The surface that this minibinder covered on a bacterial nucleoside 2-deoxyribosyltransferase was a largely nonpolar stretch of helices, bordered by loops and by polar and charged side chains. The 90-residue binder lay against it with its first and third helices. All structures and changes in binding described here were predicted by computation, and none was measured.

Target sequence: MLGESKNAGHLIAFVAMPFSEKSKEHATGYFDEVLKHLITPAAVKANFNARTAKKAGSEVIQSTIVNDLDTADLVIVDLTEHNPNVLFELGMRIAFNKPVCLIRAKGTAPIFDIDHMLRVYDYNPSLWASTLLTDVPALSEFITETWKNKDTERSYLNILRENK

Starting binder: MDRRKIEKAAMAFFHIFSATFNYFNSGDDSEYDEEFRELFEELMEKLEKLFEDFQKSGGGDEDLEKFMKKKDKIFDEFEDKMEEKLEEEQ

Predicted starting complex, target first:
Amino acid sequence: MLGESKNAGHLIAFVAMPFSEKSKEHATGYFDEVLKHLITPAAVKANFNARTAKKAGSEVIQSTIVNDLDTADLVIVDLTEHNPNVLFELGMRIAFNKPVCLIRAKGTAPIFDIDHMLRVYDYNPSLWASTLLTDVPALSEFITETWKNKDTERSYLNILRENK
Amino acid sequence: MDRRKIEKAAMAFFHIFSATFNYFNSGDDSEYDEEFRELFEELMEKLEKLFEDFQKSGGGDEDLEKFMKKKDKIFDEFEDKMEEKLEEEQ
């Protein structure tokens, strides 16, 4: 059913995103700001309760991450910085053949196969209040469209496996 | 955990990550050098070996937990080496 069942009408979105402690391209805490001011508000507008694996780094947490990737209604993946753990989690979600919503900061280098086969939302990395007034509703619509079309969209796994 | 799902996840990850690396390593003015290529190849070798070990296991929950923990250590080592290399070039 719903994850923690906090609200009967809410769906669960698991967010796979970089941790900023090791990034040289963005200030410490930048991805925390992306989560707080962009992803979470956009997901809530689209009727999703957003969760991350940030506090799930313990030994027990590893199997919890796999379970969250398998059971979440949607997985939102931030491709910014091409973080290898995030890309691995994307691979797992694709393998589970379940809905995925791809985002990245404008200016992030494209991943050729992904950009030709899947939609990616490019958000403004500045996170200015005026910019967020545009990005939050637009990302919310992007999430809603992804969810609406989840049963009719071409799966990345099928493309990798058979048809290239 | 279904063994086939893990195989498909590995295929998807290797494809995505290889495409990312080739993009960064393709131009005349590439930001990567031979040391970055060696780090990438080392990462891929360790992950392939780890995947082979998982395929030889029973594929149960305990085996998956061990796989995920080793994967995290491999990624942490790779990221540390990449960060050190980037700092040296700054």

Each step altered the best design so far, called the parent sequence, and was compared with it. Every change was made in the binder.

The first step combined p.Met11Asn and p.Ala12Ile in helix 1, and computed binding went up. Ala12 had rested against the target's Gly91 and Ile94, while the larger isoleucine also reached Ala95, Leu160 and Arg161. Met11 had made no lasting contact, and Asn11 only grazed the target's Asn163. Better filling of a nonpolar patch was a plausible explanation, although the changes were not tested separately. Both entered the parent sequence.

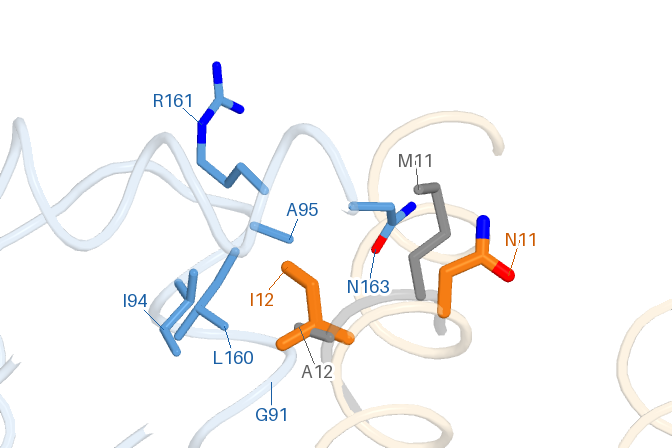
The changes p.Ala12Ile and p.Met11Asn near target Gly91, Ile94, Ala95, Leu160, Arg161 and Asn163, with old side chains in gray, new ones in orange and target residues in blue. These views use one predicted model apiece and draw its polar contacts as dashes; the text counts only contacts that most of the models share.

Next came p.Ile16Ala with p.Tyr23Gly, a pair expected to hurt binding. Ile16 had nestled among the target's Leu87, Leu90, Ile111 and Ile114, whereas alanine only brushed the last two. Gly23 lost the tyrosine's contact with target Ala109 and Pro110. Both changes removed nonpolar surface, and glycine also tends to destabilize helices, so either could have been responsible. Neither was kept.

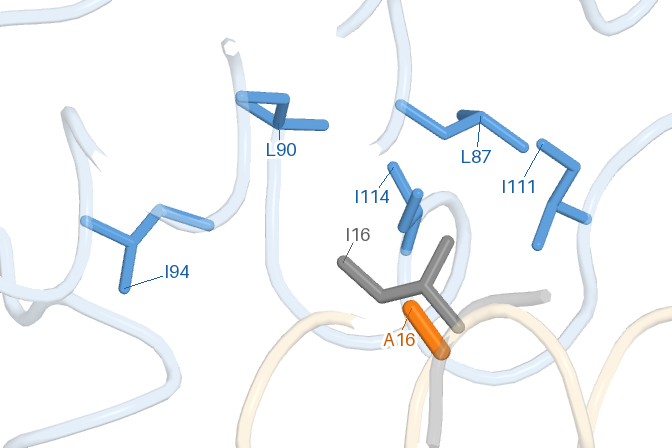
Position 16 with p.Ile16Ala, among target Leu87, Leu90, Ile111 and Ile114.

With p.Lys5Ile and p.Glu83Arg, computed binding rose. In helix 1, Lys5 had leaned on the target's Phe96, and isoleucine added Ala95, a sensible match for a nonpolar side chain. In helix 3, Glu83 gave up a salt bridge to target Lys24, and its replacement only skimmed Lys22. The contacts made Ile5 the likelier contributor without isolating it. Both changes were carried forward.

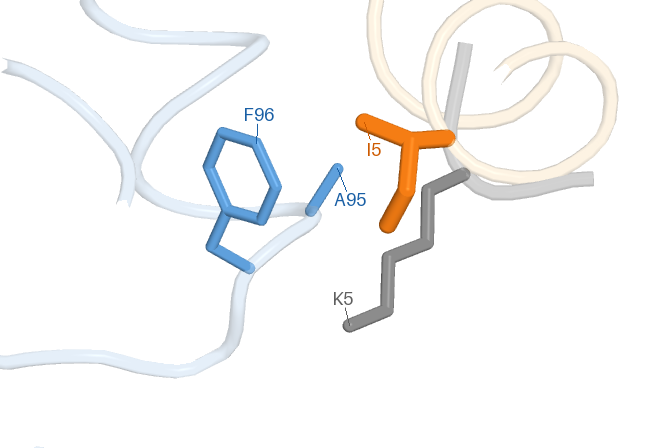
The p.Lys5Ile change beside target Ala95 and Phe96.

Introducing p.Asp72Thr and p.Asp76Arg into helix 3 left computed binding about level. Thr72 preserved the aspartate's hydrogen bond to target Gln62. Asp76 had formed a salt bridge with target Lys22, which the positively charged arginine could not do, and Arg76 found no regular partner. The parent sequence stayed as it was.

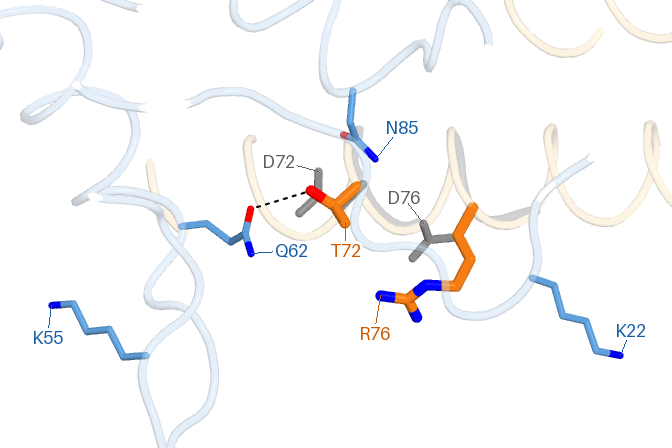
The changes p.Asp72Thr and p.Asp76Arg, with target Lys22, Gln62 and Asn85.

The fifth step paired p.Phe13Met with p.Phe75Thr, and computed binding went down sharply. Phe13, in helix 1, had covered the target's Pro84, Leu87 and Phe88, but methionine retained only Phe88. Phe75, in helix 3, had lain against target Pro84, Asn85 and Phe88; threonine kept Pro84 and hydrogen-bonded to Asn85 but no longer reached Phe88. Stripping both rings from the same patch probably cost more than a hydrogen bond could repay. The pair was discarded.

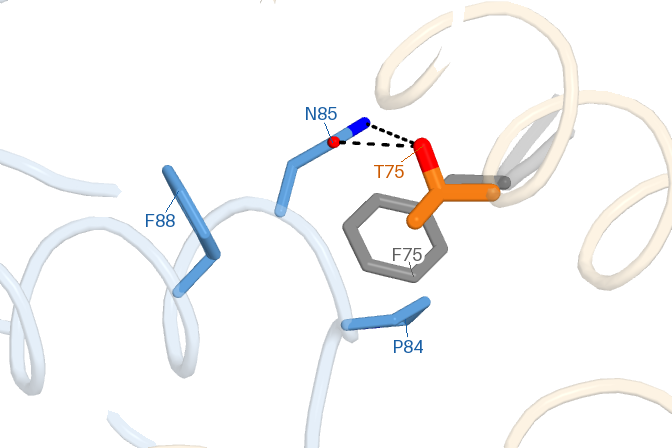
The p.Phe75Thr change facing target Pro84, Asn85 and Phe88.

On its own, p.Phe13Met was also expected to hurt greatly. Methionine again held on to target Phe88 while losing Pro84 and Leu87. Although nonpolar, its flexible chain apparently could not replace a broad, flat ring. This change was thus enough for a large predicted loss, which left the cost of Thr75 unknown. Phe13 was retained.

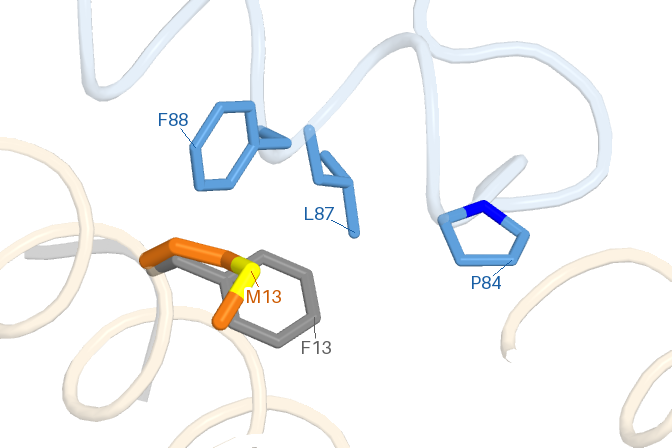
Position 13 with p.Phe13Met, against target Pro84, Leu87 and Phe88.

After p.Ile5Tyr and p.Glu79Pro, computed binding fell steeply. Tyr5 met the same target residues as isoleucine, Ala95 and Phe96. Glu79 had lain against target Pro84, whereas Pro79 made only glancing contact with Lys24. Proline lacks the backbone NH needed for helical hydrogen bonding, so distortion of helix 3 was a reasonable suspicion, though the tyrosine could not be cleared. Both were dropped.

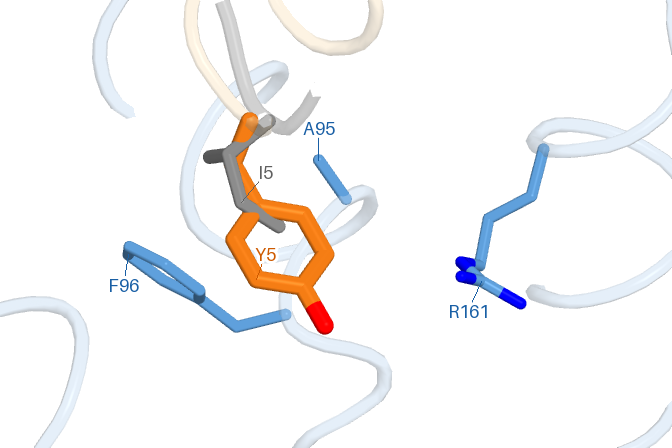
The p.Ile5Tyr change near target Ala95, Phe96 and Arg161.

The single change p.Met68Phe made little difference to computed binding. In helix 3, Met68 had touched the target's Gln62, Val66 and Met92, and phenylalanine added Phe88. Meanwhile, the binder's Glu65 lost a hydrogen bond to the backbone of target Ser63. The site seemed to accommodate either bulky nonpolar residue, with gain and loss perhaps cancelling. Met68 remained.

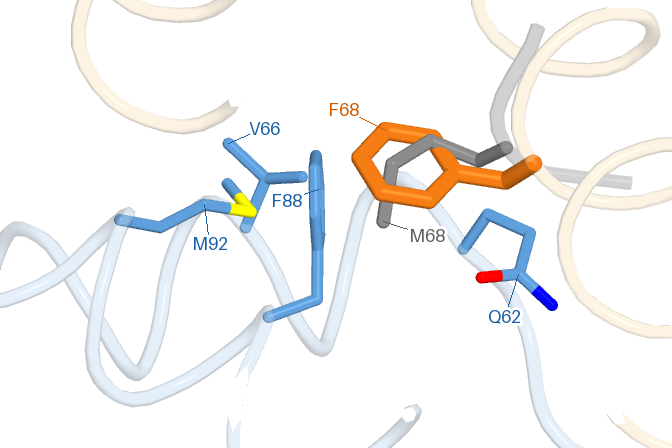
The p.Met68Phe change among target Gln62, Val66, Phe88 and Met92.

The ninth step tried p.Asp72Thr alone, and computed binding went up. Like aspartate, threonine hydrogen-bonded to target Gln62, so its own contacts did not explain the gain. Elsewhere, the binder's Asp76 acquired a hydrogen bond to target Asn85, and the binder's Lys8 settled against target Arg161. A neutral side chain may also have been easier to shield from water. By comparison, the fourth step now suggested that p.Asp76Arg had cancelled this benefit. Thr72 joined the parent sequence.

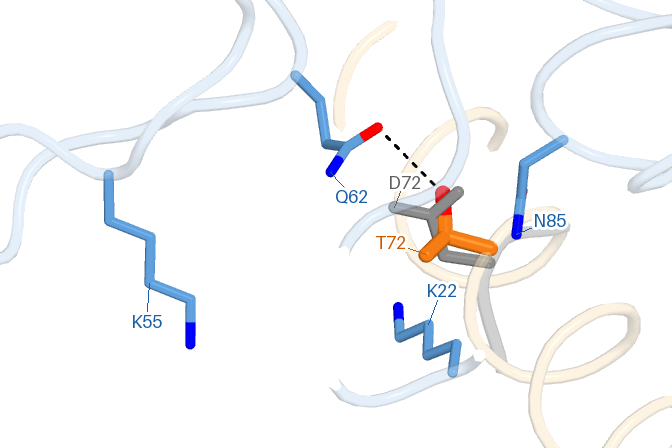
Position 72 with p.Asp72Thr, shown with target Lys22, Gln62 and Asn85.

Together, p.Phe17Met and p.Phe75Tyr were expected to hurt binding badly. Phe17, in helix 1, had pressed against target Pro84 and Leu87, which methionine scarcely reached. Tyr75 kept the phenylalanine's contacts with target Pro84, Asn85 and Phe88, while the binder's Met68 lost touch with target Met92. The loss at position 17 recalled that at position 13, but the added hydroxyl at 75 might also have fitted poorly. Neither change was adopted.

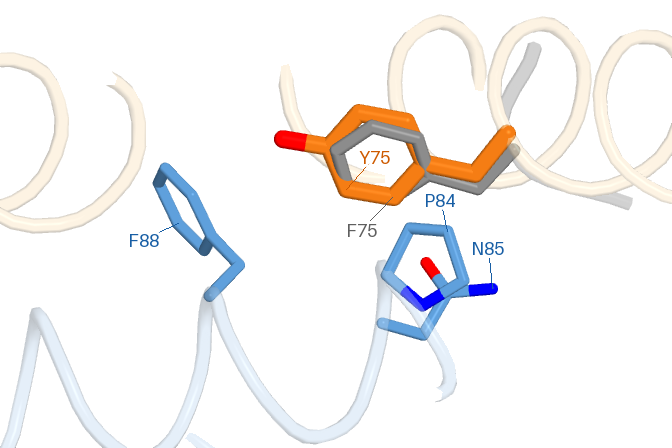
The p.Phe75Tyr change beside target Pro84, Asn85 and Phe88.

Computed binding dropped a long way with p.Lys71Thr and p.Phe78Glu, both in helix 3. Lys71 had stretched along target Phe88 and hydrogen-bonded to Asn85; the shorter threonine kept only the Phe88 contact. Phe78 had just grazed target Pro84, and glutamate made no persistent contact. The missing hydrogen bond may have mattered, as may replacing a ring that possibly supported the binder's own fold. The parent sequence was unchanged.

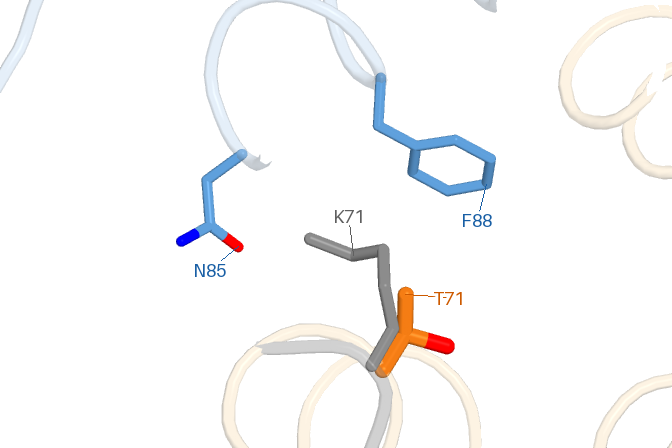
Position 71 with p.Lys71Thr, next to target Asn85 and Phe88.

The twelfth step made p.Glu79Ala and p.Arg83Met, and computed binding went down. Glu79 had touched target Pro84 and formed a salt bridge with Lys24, both of which alanine lost. Arg83 had only brushed target Lys22 and Ser23, and methionine stayed clear of them. Since alanine suits a helix, this result hinted that the glutamate side chain itself was useful, though position 83 could have contributed. The pair was set aside.

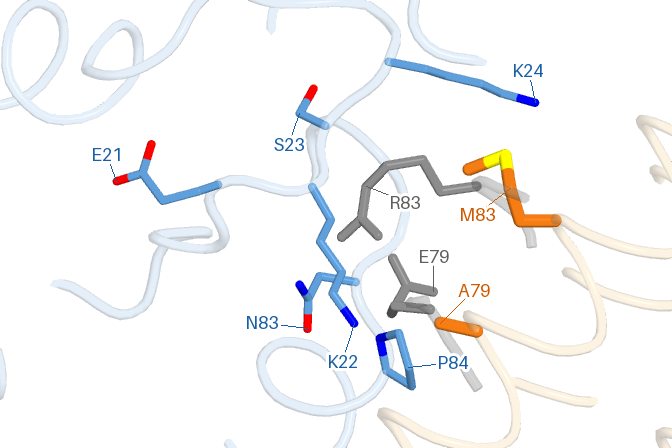
The changes p.Glu79Ala and p.Arg83Met near target Lys22, Ser23, Lys24 and Pro84.

For p.Leu64Tyr with p.Lys71Tyr, computed binding was far lower. In the parent sequence, Leu64 of helix 3 had met target Val66, and Lys71 had engaged target Asn85 and Phe88. The variant could not be placed reliably on the target, so its contacts offered no explanation. Crowding by the rings was possible, as was the loss of the lysine's hydrogen bond. Neither tyrosine was kept.

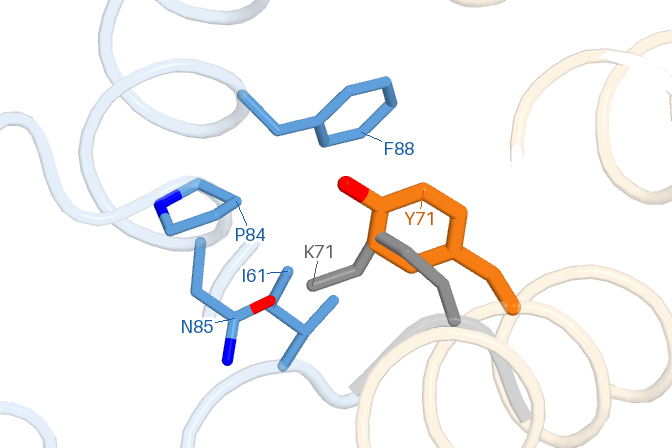
The p.Lys71Tyr change, drawn with target Pro84, Asn85 and Phe88.

In helix 1, p.Ile16Leu and p.Thr20Val were together expected to help. Ile16 had been contacting target Leu87, Leu90 and Ile111, while leucine shifted to Leu90 and Ile114. Val20 kept the threonine's contact with target His82 and added Ile111. Valine resembles threonine with a methyl in place of the hydroxyl, so the pair may have shared out this nonpolar patch more effectively. Both passed into the parent sequence, their separate contributions unresolved.

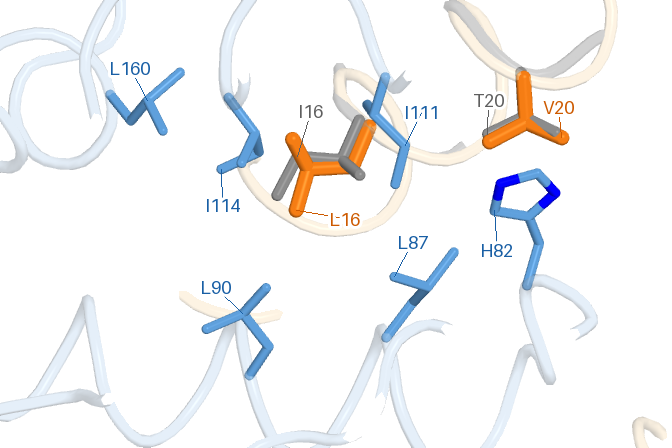
The changes p.Ile16Leu and p.Thr20Val among target His82, Leu87, Leu90, Ile111 and Ile114.

With p.His15Ala and p.Glu84Ala, computed binding held roughly steady. His15, in helix 1, had hydrogen-bonded to target Asp113, which alanine only skimmed. Position 84, in helix 3, had no consistent target contact in either form. The histidine's bond may have been worth little, or its loss may have been offset by a new hydrogen bond from the binder's Lys8 to the backbone of target Arg161. The changes were not carried forward.

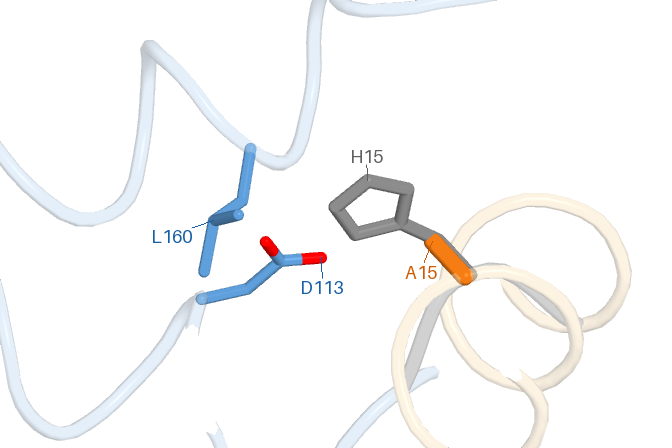
Position 15 with p.His15Ala, near target Asp113 and Leu160.

The best design was therefore the one from the fourteenth step, carrying p.Lys5Ile, p.Met11Asn, p.Ala12Ile, p.Ile16Leu, p.Thr20Val, p.Asp72Thr and p.Glu83Arg. Its computed binding was far above that of the starting binder, and its interface was predicted with confidence.

Final binder: MDRRIIEKAANIFFHLFSAVFNYFNSGDDSEYDEEFRELFEELMEKLEKLFEDFQKSGGGDEDLEKFMKKKTKIFDEFEDKMREKLEEEQ

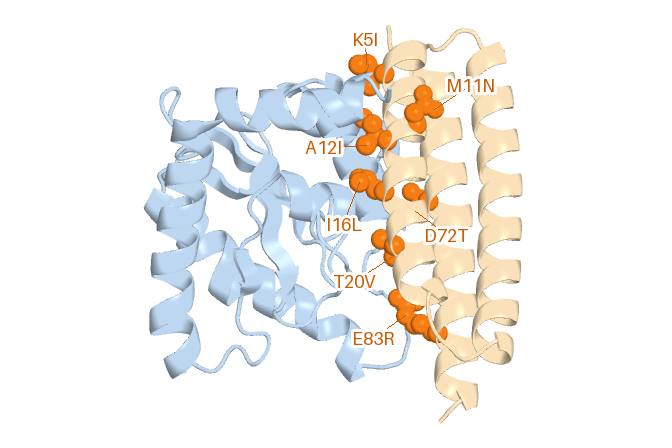
The whole final complex, with the target in pale blue, the binder in pale orange and the side chains that differ from the start as orange spheres.

Overall, the predictions favored aromatic cover for the target's Pro84, Leu87 and Phe88. The evidence was clearest for the binder's Phe13, with support from paired changes for Phe17 and Phe75. Along the rest of helix 1, they favored branched nonpolar side chains, each tested in a pair: Ile5 against target Ala95 and Phe96, Ile12 over Gly91 and Ile94, Leu16 against Leu90 and Ile114, and Val20 beside His82 and Ile111. Binder position 68 accepted either methionine or phenylalanine.

At the polar border, the predictions favored a neutral threonine at binder position 72, hydrogen-bonded to target Gln62. Less directly, they supported keeping the binder's Lys71 for target Asn85, and its acidic Asp76 and Glu79 near target Lys22 and Lys24, while His15 appeared replaceable. The clearest thing to avoid was methionine in place of Phe13. The paired changes also argued for caution over trimming nonpolar contacts at binder positions 16, 17, 23 and 75, or introducing a positive charge at 76, a charge at 78, proline at 79 or tyrosines at 64 and 71.